Engineer: The target is a Cupin 2 conserved barrel domain-containing protein from Mucorales, and the binder is an antibody Fv. Here are the two sequences.
Target: MISSTSSVSSSVSKATSTADQYTPIPHFPACLGGEWKNIIKTPYLKTTMKFRAGTSLPPHHFPTMSRITVLSGSMQIDDLQTSQAYILSQSEDCVIPALLVHEIQFLENVEFEFELNSKDMIIYWDFEER
Starting binder: VH: EVQLVESGGGLVQPKGSLKLSCAASGFTFSAYYMNWVRQAPGKGLEWVARIKVKINNYVTYYADSVKDRFTISRDDSQSMLYLQMNNLKTEDTAMYYCVRPHFAYWGQGTSVTVSS VL: DIQMTQSPASLSASVGETVTITCRASGNIDGELAWFQQKQGKSPQLLVYNAQFLADGVPSRFSGSGSGTQYSLKINSLQPEDFGSYYCQHHYRLPWTFGGGTKLEIK

This is the structural model for those sequences.
Amino acid sequence: MISSTSSVSSSVSKATSTADQYTPIPHFPACLGGEWKNIIKTPYLKTTMKFRAGTSLPPHHFPTMSRITVLSGSMQIDDLQTSQAYILSQSEDCVIPALLVHEIQFLENVEFEFELNSKDMIIYWDFEER
Amino acid sequence: EVQLVESGGGLVQPKGSLKLSCAASGFTFSAYYMNWVRQAPGKGLEWVARIKVKINNYVTYYADSVKDRFTISRDDSQSMLYLQMNNLKTEDTAMYYCVRPHFAYWGQGTSVTVSS
Amino acid sequence: DIQMTQSPASLSASVGETVTITCRASGNIDGELAWFQQKQGKSPQLLVYNAQFLADGVPSRFSGSGSGTQYSLKINSLQPEDFGSYYCQHHYRLPWTFGGGTKLEIK
Repeated sequence: MISSTSSVSSSVSKATSTADQYTPIPHFPACLGGEWKNIIKTPYLKTTMKFRAGTSLPPHHFPTMSRITVLSGSMQIDDLQTSQAYILSQSEDCVIPALLVHEIQFLENVEFEFELNSKDMIIYWDFEER
Repeated sequence: EVQLVESGGGLVQPKGSLKLSCAASGFTFSAYYMNWVRQAPGKGLEWVARIKVKINNYVTYYADSVKDRFTISRDDSQSMLYLQMNNLKTEDTAMYYCVRPHFAYWGQGTSVTVSS
Repeated sequence: DIQMTQSPASLSASVGETVTITCRASGNIDGELAWFQQKQGKSPQLLVYNAQFLADGVPSRFSGSGSGTQYSLKINSLQPEDFGSYYCQHHYRLPWTFGGGTKLEIK
């Protein structure tokens, strides 16, 4: 009796794959140019993002709180509800509360960690929807 | 666990009215935009309406097919989404779904039949 | 409004085959496209968001690709549970519109 080769040795490996290439960030207009990589969703979203110097994100908010930790470069976060501005450079971080309308200026080519207390990337733009 | 549960569907005559409800749990409802999407029997999916949140003054949007007949609303204190449907037509017959963006969270639907 | 043209409308395939479903948008949607699976009598289930990213729990035999106005969903090595209806949907702007659907049937 020959039944060859369908016997599977049960070497079970836990494959963990992460995207290590930058790809466009969901729900960003393409003209904004933002990219992300290393997307982790357990327990909540954590990712690395990059943007080019001289670009900006128009007014937006998130439904949950988020955290930015700058890895390289610098950025300015404008709190549009209090008119306060925060400049972050390498190794600096800030927490952005849920429902806080803000905008961002990228002062240098920047890489930063972004954490969102949601498993999904959910961003609400506060300019007129196209 | 995010849950969305629709109710209030049923059989209604043309030109009648019906109010659908969606009970939300497992997330901070007041922070999320909410939508209604429908599916006619044996047909594809159609977006119906969206409502934003308090910081957006609860702005609403409607598909042309339902504009001026349907009203989307929400009660953030009770975590409820609503769809008031007036002047119903036979083409409004569908399963109606409560949906939280971005699309990973759908209720099980509530069936509306508009028939003489 | 942006219209989605989905093809084919129906498709017969055997377990183990690889199939591809396509969607064309009437205007640029910048990768803001989702794919859904719907089993008879059930709510749609998200498979792919932003054209290429798998939703949680979706097997790696599913993949999405495309840019601009042309998008595809590929299913490698079909399994019995993959038969059902598939829809694309853009989320670039309101109104959201869906493709007409593809019914994937066992051959």
Where does the binder sit?

Analyst: Mostly on target loops. In the starting model, H:Ala31, H:Tyr32, H:Tyr33 and H:Ile55 cover a patch around Pro63, His61, Leu99 and Tyr124. H:Arg50 pairs with Glu129, H:Asn56 hydrogen-bonds to Asp126, and H:His102 rests on His27 and Ile122. The light chain reaches Pro26, Ala30 and Lys41. Residues without a prefix are the target's, and numbering runs sequentially along each chain. All the structures and binding outcomes here are computed; none has been measured.

Engineer: Take H:A31S, in CDR-H1. What does that change do?

Analyst: Predicted affinity is lower, by a plain margin. H:Ala31 sits against Pro63 and Leu99, and H:Ser31 keeps both contacts, so the contact pattern doesn't explain the loss. One plausible reason is that a polar hydroxyl suits this greasy spot less well than a methyl group. The baseline keeps alanine.

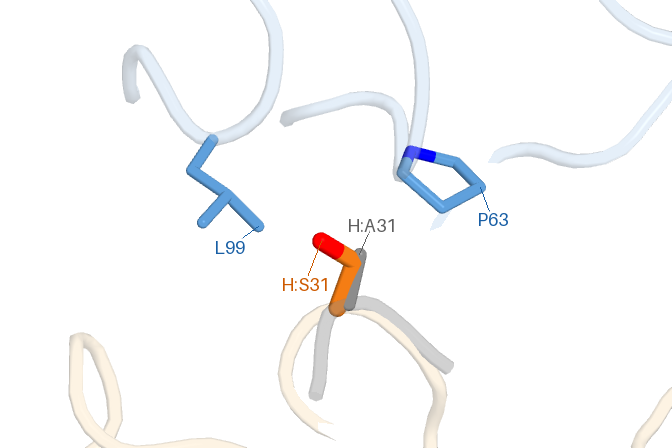
H:A31S beside the target's Pro63 and Leu99, with the old side chain in gray, the new one in orange and the target's residues in blue. Each close-up shows one of several predicted models, with close polar atoms joined by dashes; the text follows the consensus of the predictions, so the two can differ.

Engineer: In CDR-L2, what about L:D56F?

Analyst: This mutant comes out far behind in the prediction. L:Asp56 makes only slight contact with Lys41 and Lys119, and with L:Phe56 the model no longer settles on a reliable placement. The change removes a negative charge near two lysines, which may contribute. Aspartate stays.

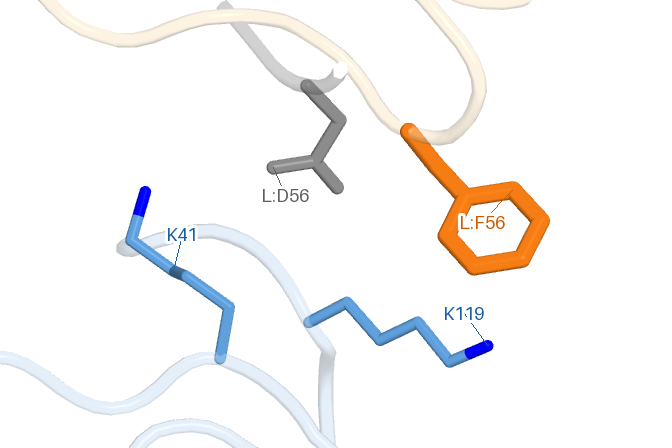
L:D56F near the target's Lys41 and Lys119.

Engineer: And L:E32Q, in CDR-L1?

Analyst: A large predicted loss. L:Glu32 merely grazes His27 and Phe28, and the glutamine mutant has no dependable modelled pose. Such light contacts don't account for a drop this size. The baseline is unchanged.

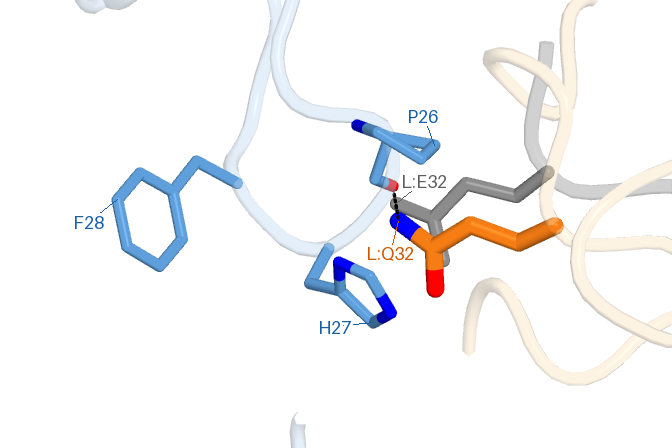
L:E32Q near the target's Pro26, His27 and Phe28.

Engineer: Now two light-chain changes together: L:N50Y in CDR-L2 and L:R93D in CDR-L3.

Analyst: Predicted affinity is much lower for the pair. L:Asn50 rests on Pro26, while L:Arg93 has no lasting contact with the target. The double mutant loses a trustworthy pose. Tyrosine is much bulkier than asparagine, and R93D reverses a charge, but nothing here separates the two effects. Neither change is kept.

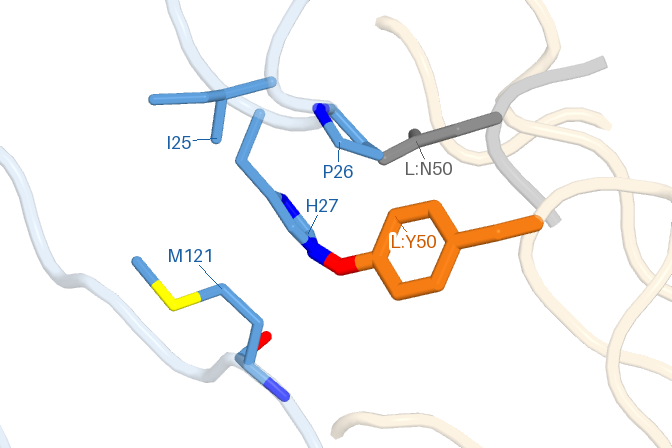
L:N50Y near the target's Ile25, Pro26, His27 and Met121.

Engineer: Back in CDR-H1, what does H:Y33L do?

Analyst: It falls far behind the baseline in the prediction. H:Tyr33 packs against His61 and Tyr124, and its backbone also hydrogen-bonds to Tyr124. With leucine, the model finds no reliable placement. Leucine is greasy but lacks the aromatic ring, which probably matters beside a histidine and a tyrosine. Tyrosine remains.

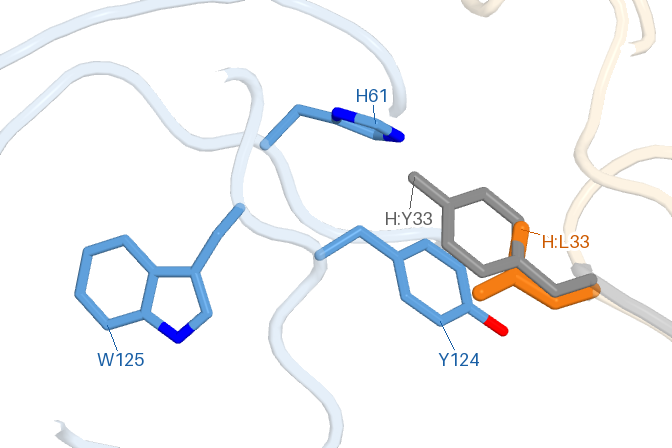
H:Y33L laid onto the earlier design's pose, near the target's His61, Tyr124 and Trp125.

Engineer: L:Y49E is in the light-chain framework, at the edge of the site. How does it fare?

Analyst: It comes out ahead in the prediction, by a plain margin. L:Tyr49 hydrogen-bonds to Lys41; L:Glu49 forms a salt bridge with that lysine instead, though it also lies close to the like-charged Asp120. L:Asn50 gains a hydrogen bond to His27, while L:Asp30 loses its contact with Ala30. Opposite charge facing Lys41 is the likeliest benefit. The baseline now carries L:Y49E.

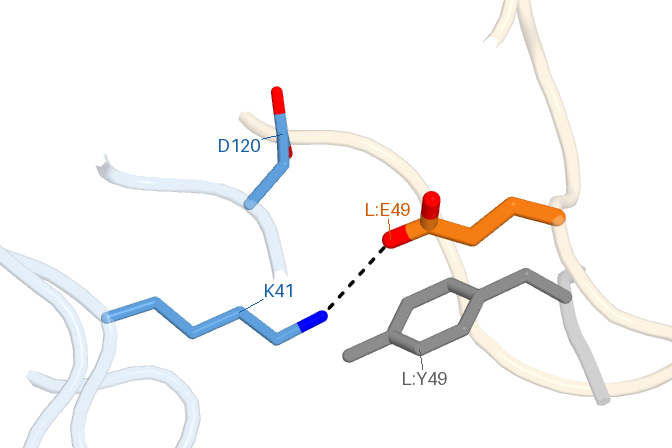
L:Y49E near the target's Lys41 and Asp120.

Engineer: On that baseline, consider H:A31D in CDR-H1 together with L:N50T in CDR-L2.

Analyst: The pair brings a large predicted loss. H:Ala31 touches Pro63 and Leu99; L:Asn50 touches Pro26 and hydrogen-bonds to His27. With both changed, no dependable pose remains. A charged aspartate looks ill-suited to the greasy patch, but the share due to L:N50T is unknown. Both positions stay as they were.

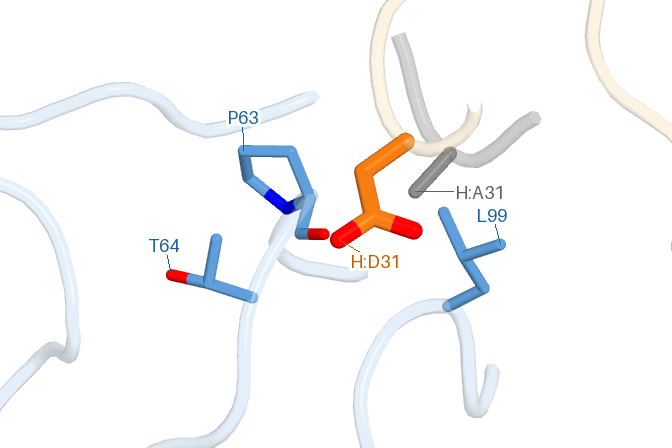
H:A31D near the target's Pro63, Thr64 and Leu99.

Engineer: What about H:K52D, in CDR-H2?

Analyst: Predicted affinity is far lower. H:Lys52 has no lasting contact in this baseline, and the aspartate mutant has no reliable modelled placement. Acidic Glu128 and Glu129 are in this region, so swapping a positive charge for a negative one probably introduces repulsion. Lysine stays.

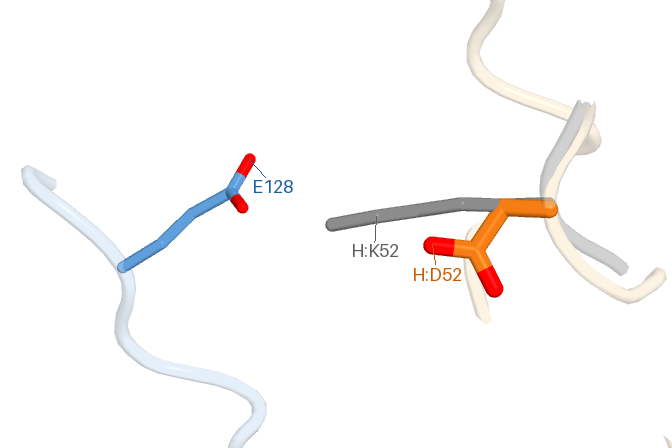
H:K52D laid onto the earlier design's pose, near the target's Glu128.

Engineer: Also in CDR-H2, H:N56R?

Analyst: A plain predicted gain. H:Asn56 hydrogen-bonds to Asp126. H:Arg56 forms a salt bridge with Asp126, and both packs against and hydrogen-bonds to His61. H:Tyr61 also gains contact with Glu129. The longer, positively charged side chain seems well matched to an acidic partner. H:N56R joins L:Y49E in the baseline.

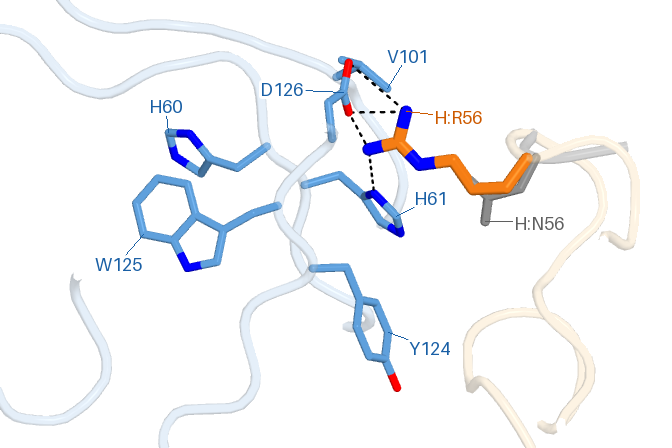
H:N56R among the target's His60, His61, Val101, Tyr124, Trp125 and Asp126.

Engineer: Position 32 of the light chain again, this time L:E32D.

Analyst: Predicted affinity is about the same. In this baseline L:Glu32 pairs with Arg130 but also sits near like-charged Glu128. The shorter L:Asp32 loses both and just grazes Pro26. A favorable and an unfavorable interaction may roughly cancel. The baseline keeps glutamate.

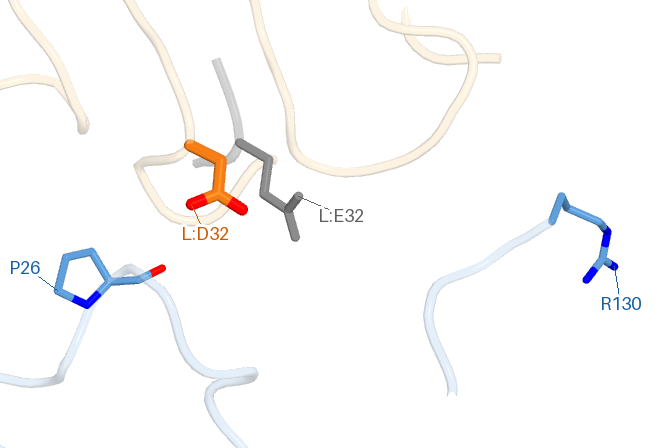
L:E32D near the target's Pro26 and Arg130.

Engineer: In CDR-H1, H:Y32Q?

Analyst: The mutant lands far behind in the prediction, even though H:Gln32 keeps the contact with Pro63 and adds a hydrogen bond to Tyr124. Elsewhere, H:His102 gains a hydrogen bond to the backbone of Ile123, and L:Asp56 takes over the salt bridge to Lys41 from L:Glu49. The added polar contacts don't make up for the change; losing tyrosine's broad aromatic surface is a likely reason. Tyrosine stays.

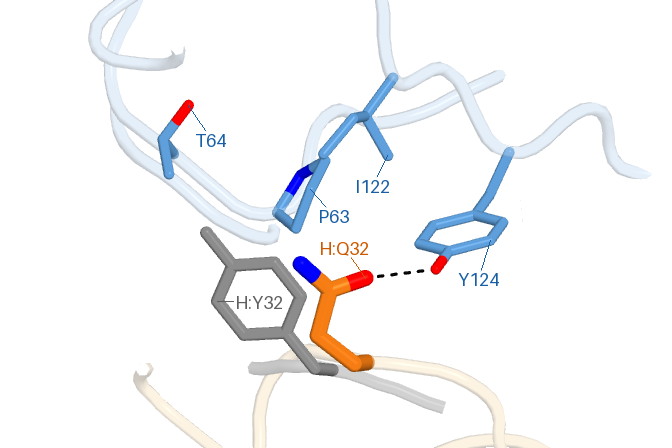
H:Y32Q near the target's Pro63, Thr64, Ile122 and Tyr124.

Engineer: Two CDR-H3 changes together: H:R100G and H:H102E.

Analyst: Together they come out plainly ahead in the prediction. H:Arg100 only brushes Ile122, and H:Gly100 has no steady contact. H:His102 packs on Ile122; H:Glu102 keeps that, adds packing and a hydrogen bond to Tyr124, yet sits close to like-charged Glu128. H:Arg56 gains a hydrogen bond to Tyr124's backbone, while L:Glu49 loses its salt bridge with Lys41. The new contacts center on H:Glu102, but the changes aren't isolated, so the credit is shared. Both enter the baseline.

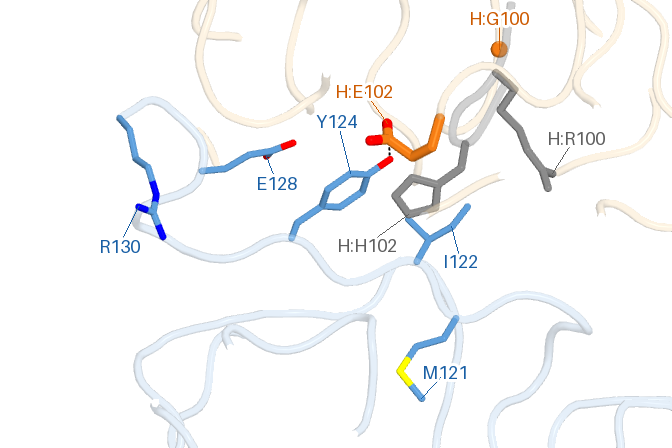
H:H102E and H:R100G near the target's Met121, Ile122, Tyr124, Glu128 and Arg130.

Engineer: With those in place, H:Y32H?

Analyst: A plain predicted loss. H:Tyr32 now packs on both Pro63 and Ile122. H:His32 keeps Pro63 and hydrogen-bonds to Tyr124, but loses Ile122. H:Glu102 also loses its contacts with Ile122 and Tyr124, and H:Arg56 its hydrogen bond to Tyr124's backbone. Histidine is aromatic but smaller and more polar, so it probably covers this patch less well. Tyrosine stays.

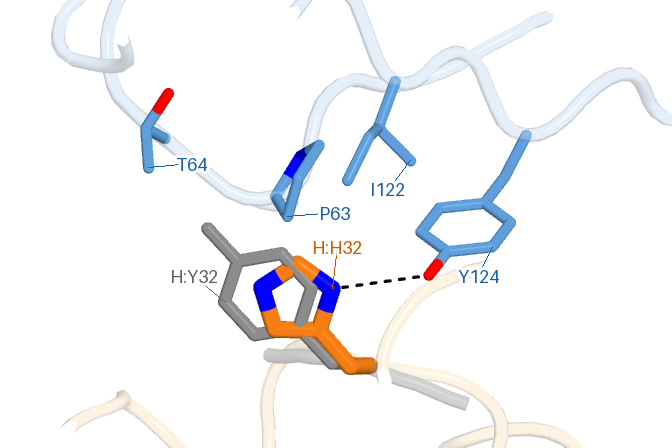
H:Y32H near the target's Pro63, Thr64, Ile122 and Tyr124.

Engineer: And H:Y32P at the same position?

Analyst: Predicted affinity drops by a large margin, and the modelled pose shifts. H:Pro32 touches Tyr124 instead of Pro63 and Ile122. H:Ala31 leaves Leu99 for Tyr124 and gains a backbone hydrogen bond to His61; H:Tyr33 loses its contacts with Tyr124 and moves onto Asp126. Proline is much smaller than tyrosine and can't supply the same surface. The baseline holds.

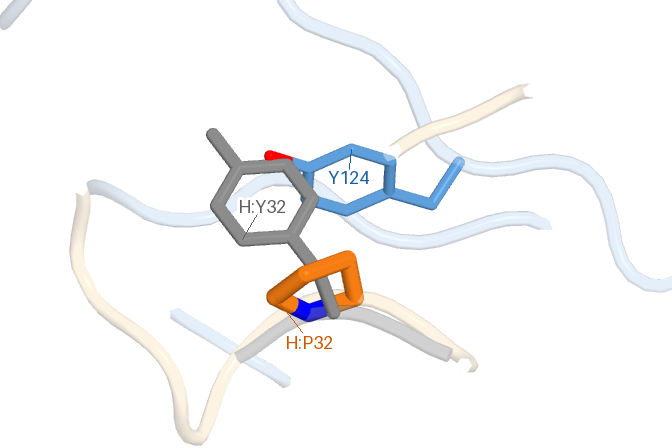
H:Y32P near the target's Tyr124, with the old binder laid onto the new pose.

Engineer: In CDR-L3, L:Y92K together with L:R93Q?

Analyst: The prediction shows essentially no difference. L:Tyr92 and L:Arg93 both pack on Arg130; their replacements hold no steady contact. The pose shifts, and H:Ala31 loses Leu99. Contact with Arg130 may therefore contribute little, though paired changes could mask opposing effects. The baseline keeps L:Tyr92 and L:Arg93.

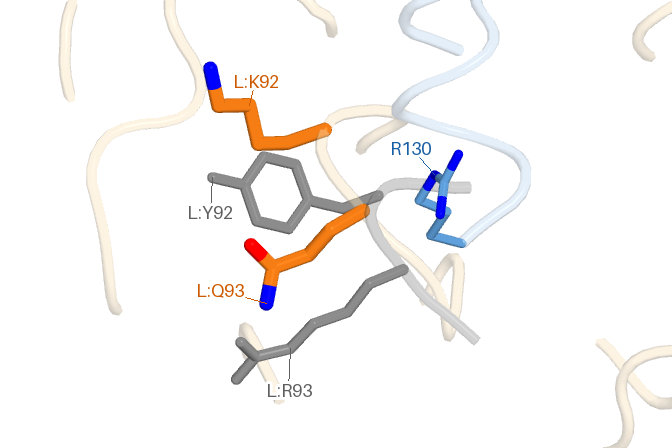
L:Y92K and L:R93Q near the target's Arg130.

Engineer: Which design is best overall?

Analyst: The one carrying L:Y49E, H:N56R, H:R100G and H:H102E. Its predicted affinity is far higher than the starting design's, and its interface is modelled with confidence.
Best design: VH: EVQLVESGGGLVQPKGSLKLSCAASGFTFSAYYMNWVRQAPGKGLEWVARIKVKIRNYVTYYADSVKDRFTISRDDSQSMLYLQMNNLKTEDTAMYYCVGPEFAYWGQGTSVTVSS VL: DIQMTQSPASLSASVGETVTITCRASGNIDGELAWFQQKQGKSPQLLVENAQFLADGVPSRFSGSGSGTQYSLKINSLQPEDFGSYYCQHHYRLPWTFGGGTKLEIK

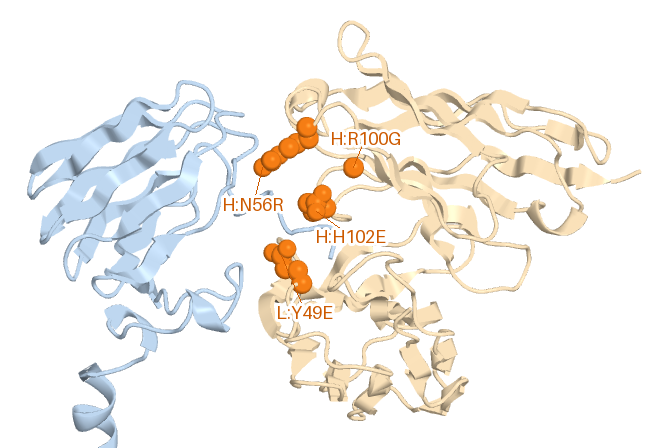
The whole final complex, with the target in pale blue, the binder in pale orange and the side chains that differ from the start as orange spheres.

Engineer: So what does this target want from a binder?

Analyst: The predictions favor a heavy chain that carries most of the interface. At H:31, keep a small, nonpolar alanine against Pro63 and Leu99; serine does worse, and aspartate does far worse, though only alongside L:N50T. At H:32, keep tyrosine over Pro63 and Ile122, since glutamine, histidine and proline all lose. At H:33, tyrosine suits His61 and Tyr124 better than leucine.

In CDR-H2, favor positive charge toward Asp126, Glu128 and Glu129: arginine at H:56, lysine at H:52, and the untested H:Arg50, which pairs with Glu128 in the final model. Avoid aspartate at H:52. H:Glu102 reaches Ile122 and Tyr124, but its benefit can't be separated from H:R100G.

The light chain calls for more caution. Glutamate at L:49 is favored, although its salt bridge with Lys41 is absent from the final model. At L:56, keep aspartate rather than phenylalanine. At L:32, an acid is favored over glutamine, for reasons the contacts leave unclear. L:Asn50 was changed only in losing pairs, so its own role is unresolved.